Side-chain changes in a minibinder against a TIM barrel protein

The target is a xylose isomerase-like TIM barrel domain-containing protein from Gammaproteobacteria.

Target sequence: MSLVSVSTAAYDGYGFDVILASLARCGVRNVEIAFIEGYVEAFTDEDLSKRYAAELREEMQRHGQQCHYFSGHIDLGQQDAPQRLEARCRFAAELGAKHVITNAASLTVSEQFLAHAGELAAIAGHHGVRILLENPGNRDPNLLDRAAHIEPLLAQLDSDVFGINFDVGNLLSHCPDLDPLADGLQALSQADHFHIKPCRVVPDGYDFTPLGEGDIDDACLVRHLDARNVPFSLELPFRLHRDLDAQPWRDNSPLTLDHIERQLKQSLAWMSDILS

Starting binder sequence: SEKIKVRLLAIILAMQIADMLEKAGMDKNAAKYLKNITKALMKLDKEKLEKIKKAVQEFKKNDDGDKEKFKEFLKKVADIAGEHGDEIKEVIKN

Co-folded model of the target and the binder:
Amino acid sequence: MSLVSVSTAAYDGYGFDVILASLARCGVRNVEIAFIEGYVEAFTDEDLSKRYAAELREEMQRHGQQCHYFSGHIDLGQQDAPQRLEARCRFAAELGAKHVITNAASLTVSEQFLAHAGELAAIAGHHGVRILLENPGNRDPNLLDRAAHIEPLLAQLDSDVFGINFDVGNLLSHCPDLDPLADGLQALSQADHFHIKPCRVVPDGYDFTPLGEGDIDDACLVRHLDARNVPFSLELPFRLHRDLDAQPWRDNSPLTLDHIERQLKQSLAWMSDILS
Amino acid sequence: SEKIKVRLLAIILAMQIADMLEKAGMDKNAAKYLKNITKALMKLDKEKLEKIKKAVQEFKKNDDGDKEKFKEFLKKVADIAGEHGDEIKEVIKN
């Protein structure tokens, strides 16, 4: 049986004390803590302190929860990526996570990424974490757009440190001409972790849904992941949307906690049913 | 540095060939094929990679997903790769 985590992105707009208590009420023991620019309300790297990570870890422990994967997405081709990644690796390590999930690099800054990739690997190694690179959903060309780009990218990187987090839901908006399920199945033998992010095409762009309601056959994907013991997270950013140009936006107000809990419980029940 | 630019060029060309390979319907074994192609490209100097870049650009103008046209393109790439082209020839056989 695969390790399954739930991303905190479902609760955008709430403090982590509220989020962790709600996840506990839903029976969630493996939590993917998420600080993702554009997905959640604004934060700065100063919010990613060791003290705050220790507080979150203690609160998770009080609920019988733990964090294996930290989502701290940045563009690793940016000039300041080493400093920003160090903050994220330090935060993840203090949470008890062994993995930082982030993006690789936009093509426009890909030279800088390669120039400092060794430094990035040394930073992650110092903190005892791996870097899992995730394909984006915003149509900005990247060193990692789809499964076929995994091998060319990883061949250039330290495989002891760098791995892949593959998000099939992102393909729907990032690579609209692609069959997203087929591409995700190709990634099964190459990725270290997956995000399951149900996504639906709508007239004005893309919406994110509970499990079972998206346009991708996530049941097929989840069954393959479970059969191979590939770990994955449910990333259910109910407040998030993408426009026709695949640019993210969020509802003005947070969703109610009752609404989030109902949709999460529905998704967990759906997953339990398909895996039984 | 110049080494970084050469490495980046190899990655970009491998990514572009990956897209062509899948358009040609060769995606059943794409990971294996791309491993071989990437290995070959990473061994090449700048001059050979620039020649392959021009071949990629020319092929993409009329890429209709025809598998035999793609295999002919890969033969050109293997020829440019010279002694490192054997990895690419294995892809052509399939």
């Amino acid at each position: 049986m695969s390790l399954v985590s739930v991303s905190t992105a479902a609760y955008d707009g709430y403090g982590f004390d509220v989020i962790l208590a709600s996840l506990a009420r839903c029976g969630v023991r493996n939590v993917e803590i998420a600080f993702i620019e554009g997905y959640v309300e604004a934060f700065t790297d100063e919010d990613l302190s060791k003290r705050y990570a220790a507080e979150l870890r203690e609160e998770m422990q009080r609920h019988g929860q733990q964090c294996h994967y930290f989502s701290g997405h940045i563009d690793l081709g940016q000039q300041d990526a080493p400093q920003r990644l160090e903050a994220r690796c330090r935060f993840a390590a203090e949470l008890g996570a062994k993995h930082v999930i982030t993006n690789a690099a936009s093509l426009t800054v890909s030279e800088q990424f390669l120039a400092h990739a060794g430094e990035l690997a040394a930073i992650a190694g110092h903190h005892g974490v791996r870097i899992l690179l995730e394909n984006p959903g915003n149509r900005d060309p990247n060193l990692l757009d789809r499964a076929a780009h995994i091998e060319p990218l990883l061949a250039q990187l330290d495989s002891d440190v760098f791995g892949i987090n593959f998000d099939v839901g992102n393909l729907l908006s990032h690579c609209p001409d692609l069959d997203p399920l087929a591409d995700g199945l190709q990634a099964l033998s190459q990725a270290d972790h997956f995000h399951i992010k149900p996504c639906r095409v709508v007239p004005d762009g893309y919406d994110f849904t509970p499990l079972g309601e998206g346009d991708i056959d996530d049941a097929c994907l989840v069954r393959h992941l479970d059969a191979r013991n590939v770990p994955f997270s449910l990333e259910l950013p109910f407040r998030l949307h993408r426009d026709l140009d695949a640019q993210p936006w969020r509802d003005n107000s947070p969703l109610t906690l009752d609404h989030i809990e109902r949709q999460l419980k529905q998704s967990l029940a759906w997953m339990s049913d398909i895996l039984s | 540095s110049e080494k970084i630019k050469v490495r980046l060029l190899a990655i970009i060309l491998a990514m572009q060939i990956a897209d062509m390979l899948e358009k040609a319907g060769m995606d059943k074994n794409a990971a294996k094929y791309l491993k071989n192609i990437t290995k070959a490209l990473m061994k090449l100097d700048k001059e050979k990679l620039e020649k392959i870049k021009k071949a990629v650009q020319e092929f993409k103008k009329n890429d209709d997903g025809d598998k035999e046209k793609f295999k002919e393109f890969l033969k050109k790439v293997a020829d440019i790769a010279g002694e490192h082209g054997d990895e690419i020839k294995e892809v052509i056989k399939n």

All structures and binding effects described here, however plausible, are computed predictions rather than measurements.

The first variant makes the mutations I4N and L8A in the starting binder, our initial reference, and ranks far worse. In the reference, both residues sit on helix 1, with I4 against target L114 and A115, and L8 against target S110, E111 and L114. The variant cannot be placed reliably on the target. A polar asparagine and a short alanine probably cover this patch poorly, though their effects cannot be separated.

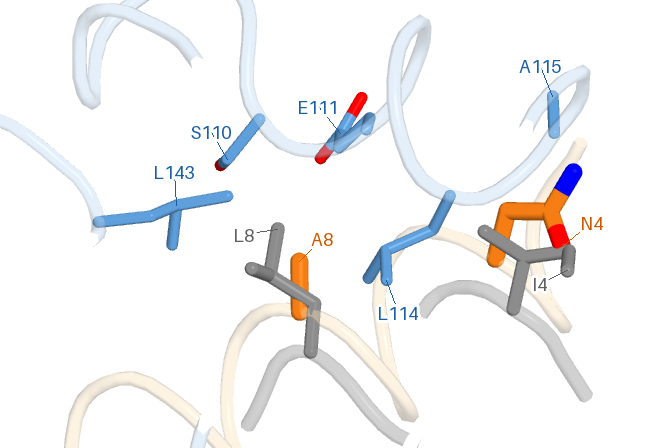
Binder L8A and I4N near target S110, E111, L114 and A115, with old side chains gray, new ones orange and target residues blue. Dashes in these pictures mark polar contacts in a single prediction; a bond that most other predictions lack is treated as absent in the text.

With L8K and D19E, the modelled interaction gets much weaker, and no dependable binding geometry emerges. Lysine would bring a charge beside the target's hydrophobic L114. Glutamate keeps the charge of binder D19, but its extra length might disturb the salt bridge to target R146 and the hydrogen bond to H149.

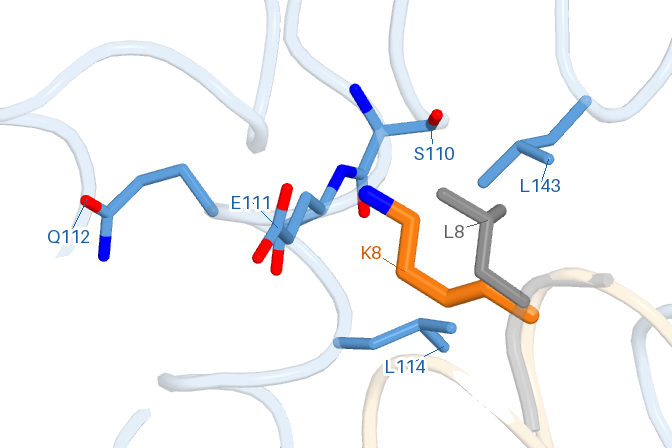
Binder L8K, overlaid on the reference pose, near target S110, E111 and L114.

Pairing M15V on helix 1 with K35H on helix 2 is predicted to be very harmful. In the reference, M15 lies against target L143 and H149, and K35 against target E151. The variant's placement is uncertain, but valine may be too short to replace methionine, and a mostly neutral histidine may suit the acidic neighbour less than lysine does.

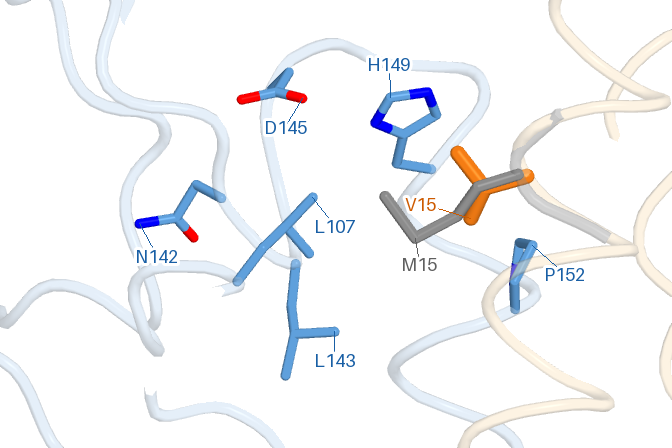
Binder M15V, overlaid on the reference pose, near target L143, H149 and P152.

The variant carrying D19W and K35H ranks far worse. Its contacts cannot be assigned with confidence, but bulky, uncharged tryptophan cannot reproduce the aspartate's salt bridge to target R146. Since K35H also appears in the previous variant, it could contribute to both losses.

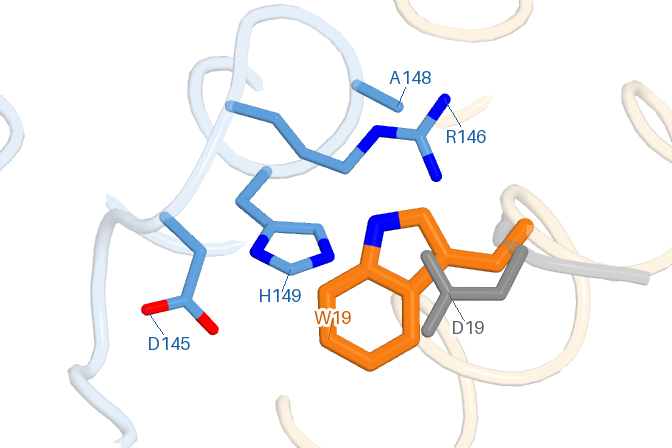
Binder D19W, overlaid on the reference pose, near target R146 and H149.

Next come R7Q and A31P, and the modelled interface improves greatly. Binder Q7 still hydrogen-bonds to target Q156, although the arginine's bond to that residue's backbone is lost. On helix 2, A31 only grazed target Q190, whereas P31 rests against Q186 and Q190. The added packing of the proline ring is a plausible source of the gain, but neither mutation is tested alone. Both enter the new reference.

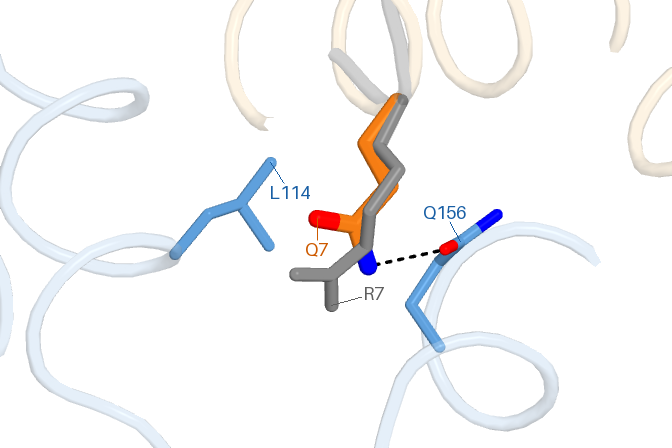
Binder R7Q beside target L114 and Q156.

Introducing Q7I and L34D makes the modelled interaction much weaker. Binder I7 touches target Q156 but loses the hydrogen bond. Where L34 rested on target A148, D34 only skims A148, E151 and Q186, and binder A18 also loses contact with A148. Aspartate probably fits badly because it removes hydrophobic surface and puts a negative charge near target E151.

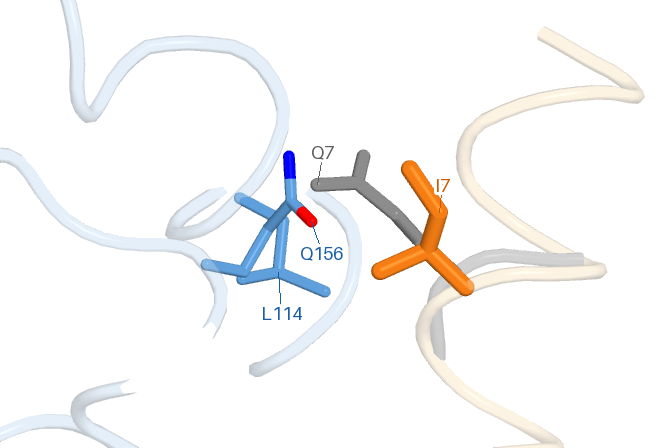
Binder Q7I beside target L114 and Q156.

Under I4F and K35Y, the modelled interface deteriorates sharply. The reference has I4 against target E111, L114 and A115, and K35 against target E151, while the variant has no trustworthy placement. The aromatic rings may be too bulky for these sites, and tyrosine also removes a positive charge near E151.

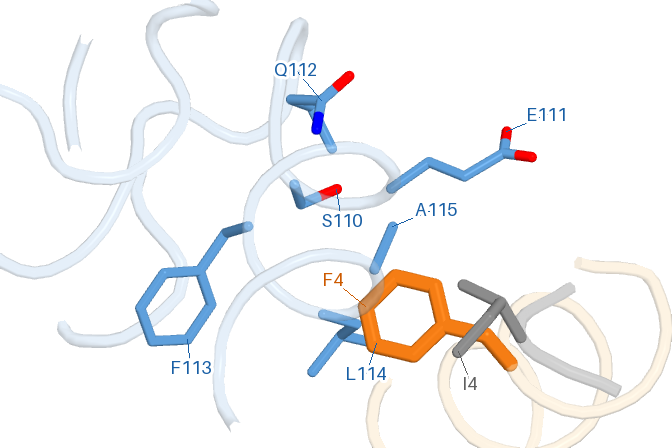
Binder I4F, overlaid on the reference pose, near target E111, L114 and A115.

The combination of Q7S and L34Y ranks far worse than the reference. With the bound arrangement unresolved, any explanation is tentative: serine may not reach target Q156 as glutamine does, and tyrosine may crowd the space that leucine occupies beside target A148.

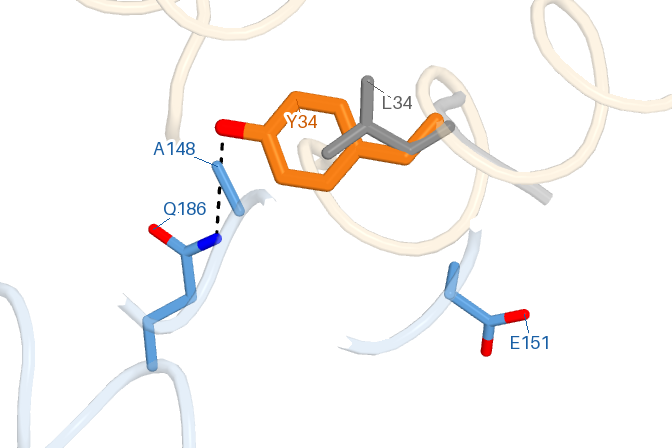
Binder L34Y near target A148, E151 and Q186.

With I11M and E22N, both on helix 1, the modelled interaction gets stronger. M11 keeps the isoleucine's contacts with target L114, P152 and Q156 and adds L143 and L153, suggesting that a longer, flexible chain fills this largely hydrophobic site better. N22 retains a hydrogen bond to target Q186, giving up both a salt bridge with target R146 and a likely repulsion from D183. Elsewhere, binder Q7 now meets target L114, and binder A30 meets target Q186. This variant becomes the reference.

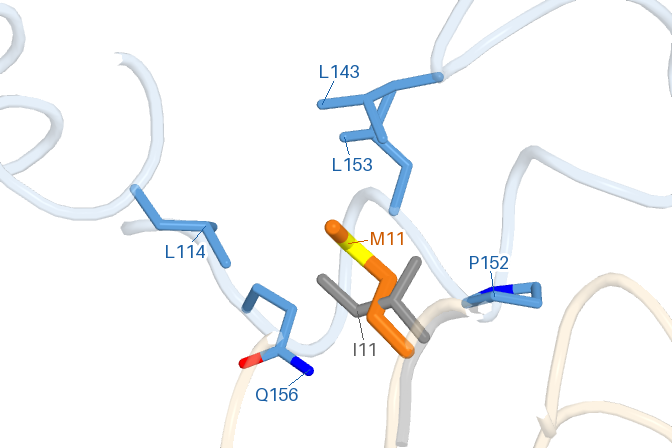
Binder I11M among target L114, L143, P152, L153 and Q156.

M11Y together with D27A is predicted to be very harmful. Binder Y11 gains a hydrogen bond to the backbone of target L143 but leaves L114. Binder M15 also loses its packing with target L143 and P152, as does binder Q7 with target Q156. Binder loop position 27 hardly reaches target Q186 before or after, so the likelier cause is a rigid ring unsettling its neighbours.

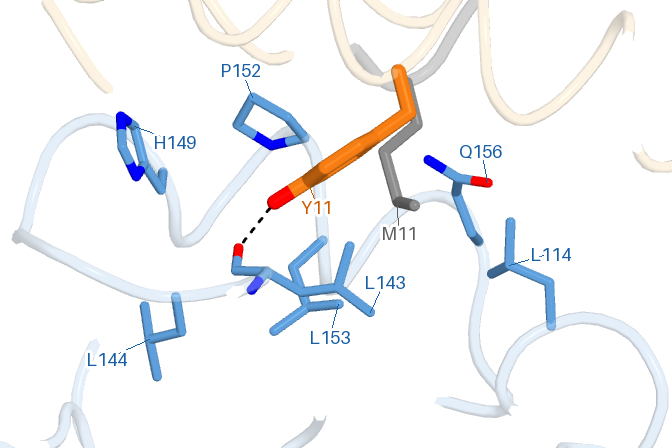
Binder M11Y among target L114, L143, P152, L153 and Q156.

The next variant, Q7R with L34I, ranks better. The restored arginine hydrogen-bonds more extensively with target Q156, including its backbone, although the glutamine's packing against L114 and Q156 goes. I34 keeps target A148 and trades E151 for P152, a more natural partner for a hydrocarbon side chain, while binder P31 gains contact with target Q186. Both mutations pass into the reference. That arginine can return in an improved variant hints that A31P drove the earlier gain.

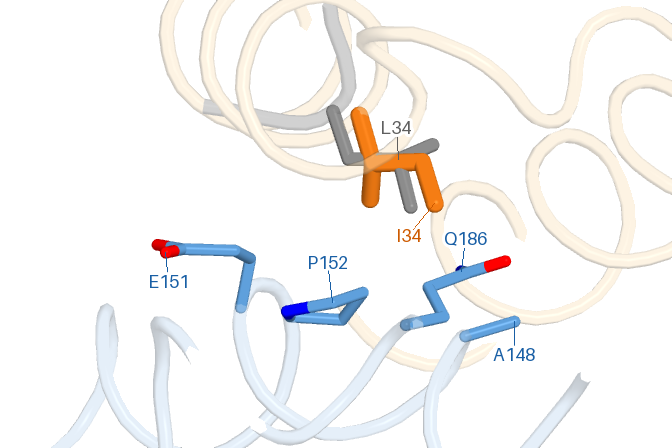
Binder L34I near target A148, E151, P152 and Q186.

M15F with M42K is predicted to be harmless, ranking about the same, and the reference is kept. F15 preserves the methionine's contacts with target L143, H149 and P152 and adds L153. On helix 2, K42 exchanges packing against target Q156 for a hydrogen bond to the backbone of A155. Binder D19 and T38 gain packing, while binder R7 loses a backbone hydrogen bond. These gains and losses may simply cancel.

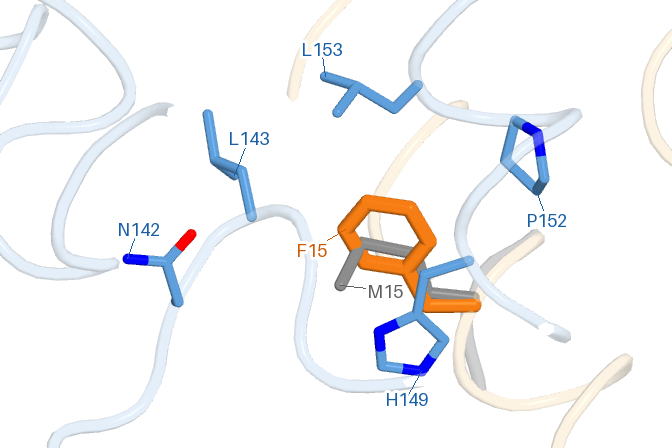
Binder M15F near target L143, H149, P152 and L153.

When M11Y is combined with M15Y, the modelled interface deteriorates. Y11 again bonds to the backbone of target L143 and loses L114. Y15 hydrogen-bonds to target D145 and the backbone of N142 and reaches L107, but loses P152. Binder R7 also gives up a backbone hydrogen bond. The new polar contacts apparently do not repay what is lost, perhaps because burying a hydroxyl means stripping away its water.

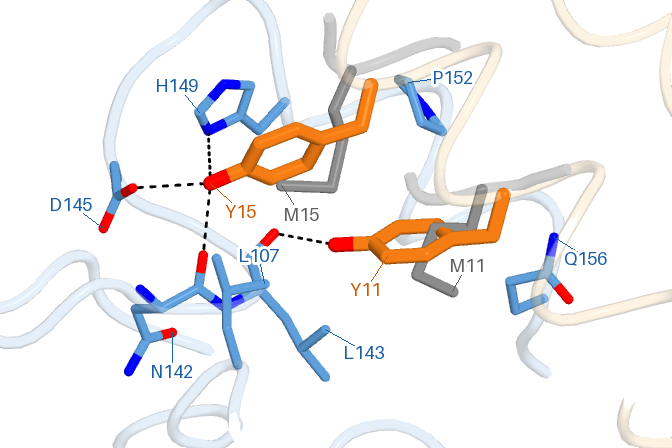
Binder M11Y and M15Y near target L107, N142, L143, D145 and P152.

A18S and I34L together weaken the modelled interaction. Binder S18 still lies against target A148, but brings a hydroxyl to a nonpolar contact. L34 also keeps A148 while losing target P152, and a new contact between binder T38 and target E151 does not make up the difference. This fits a preference for isoleucine at position 34, though serine may share the blame.

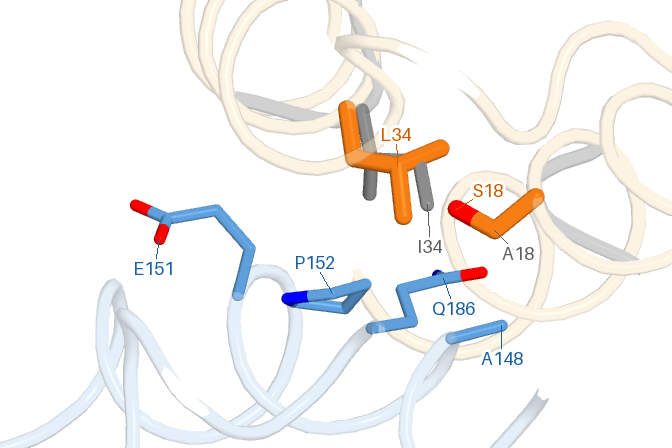
Binder I34L and A18S near target A148, E151 and P152.

The variant with I34P and K35R ranks worse. R35 adds a salt bridge to target E151, but P34 loses target A148 and P152 and merely brushes E151. Binder M11 also parts from target P152, and binder P31 from target Q186. Lost packing probably outweighs the new charge pair, and proline may distort helix 2 more here than at position 31, nearer its start.

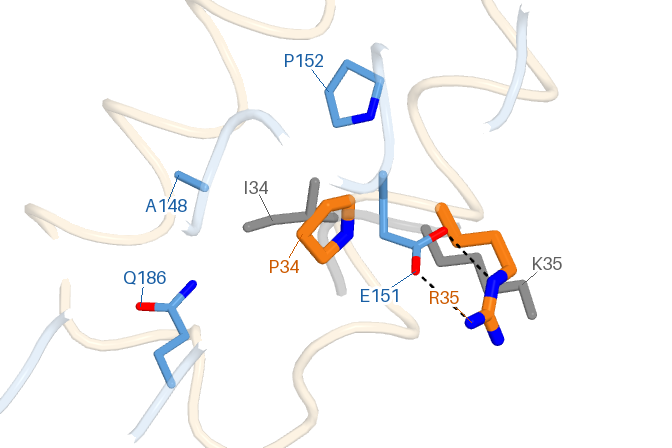
Binder I34P and K35R near target A148, E151, P152 and Q186.

The best design overall is the reference established by Q7R and L34I. It ranks far better than the start and differs from it by I11M, E22N, A31P and L34I, with position 7 back to arginine.

Final binder sequence: SEKIKVRLLAMILAMQIADMLNKAGMDKNAPKYIKNITKALMKLDKEKLEKIKKAVQEFKKNDDGDKEKFKEFLKKVADIAGEHGDEIKEVIKN

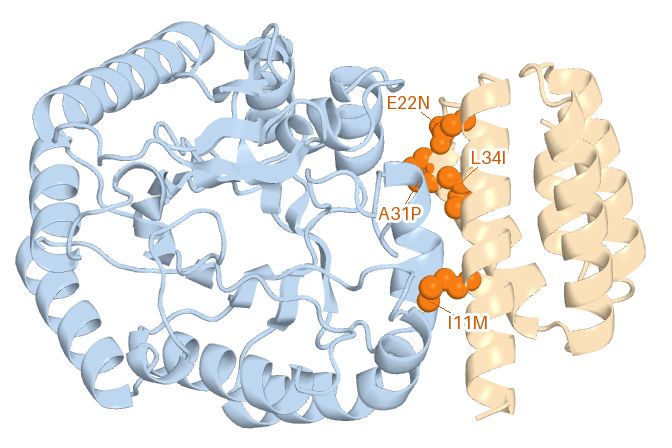
The final complex, with the target pale blue, the binder pale orange and side chains that differ from the start as orange spheres.

Because the mutations come in pairs, preferences at single positions remain inferences. Along binder helix 1, the predictions favor nonpolar side chains of the right shape: I4 and L8 against target L114, flexible M11 reaching target L143, P152 and L153, methionine or possibly phenylalanine at 15, and alanine at 18 against target A148. Polar contacts flank this strip, with binder K5, R7, D19 and N22 meeting target E111, Q156, R146 and Q186, respectively. On helix 2, they favor P31 against target Q186 and Q190, I34 across target A148 and P152, and K35 beside target E151.

The predictions argue against short or polar replacements in the hydrophobic strip, phenylalanine at 4, isoleucine or serine at 7, tyrosine at 11, glutamate or tryptophan at 19, aromatic rings at 35, and aspartate, tyrosine or proline at 34. Above all, they favor keeping the hydrophobic packing intact over adding a hydrogen bond or salt bridge at its expense.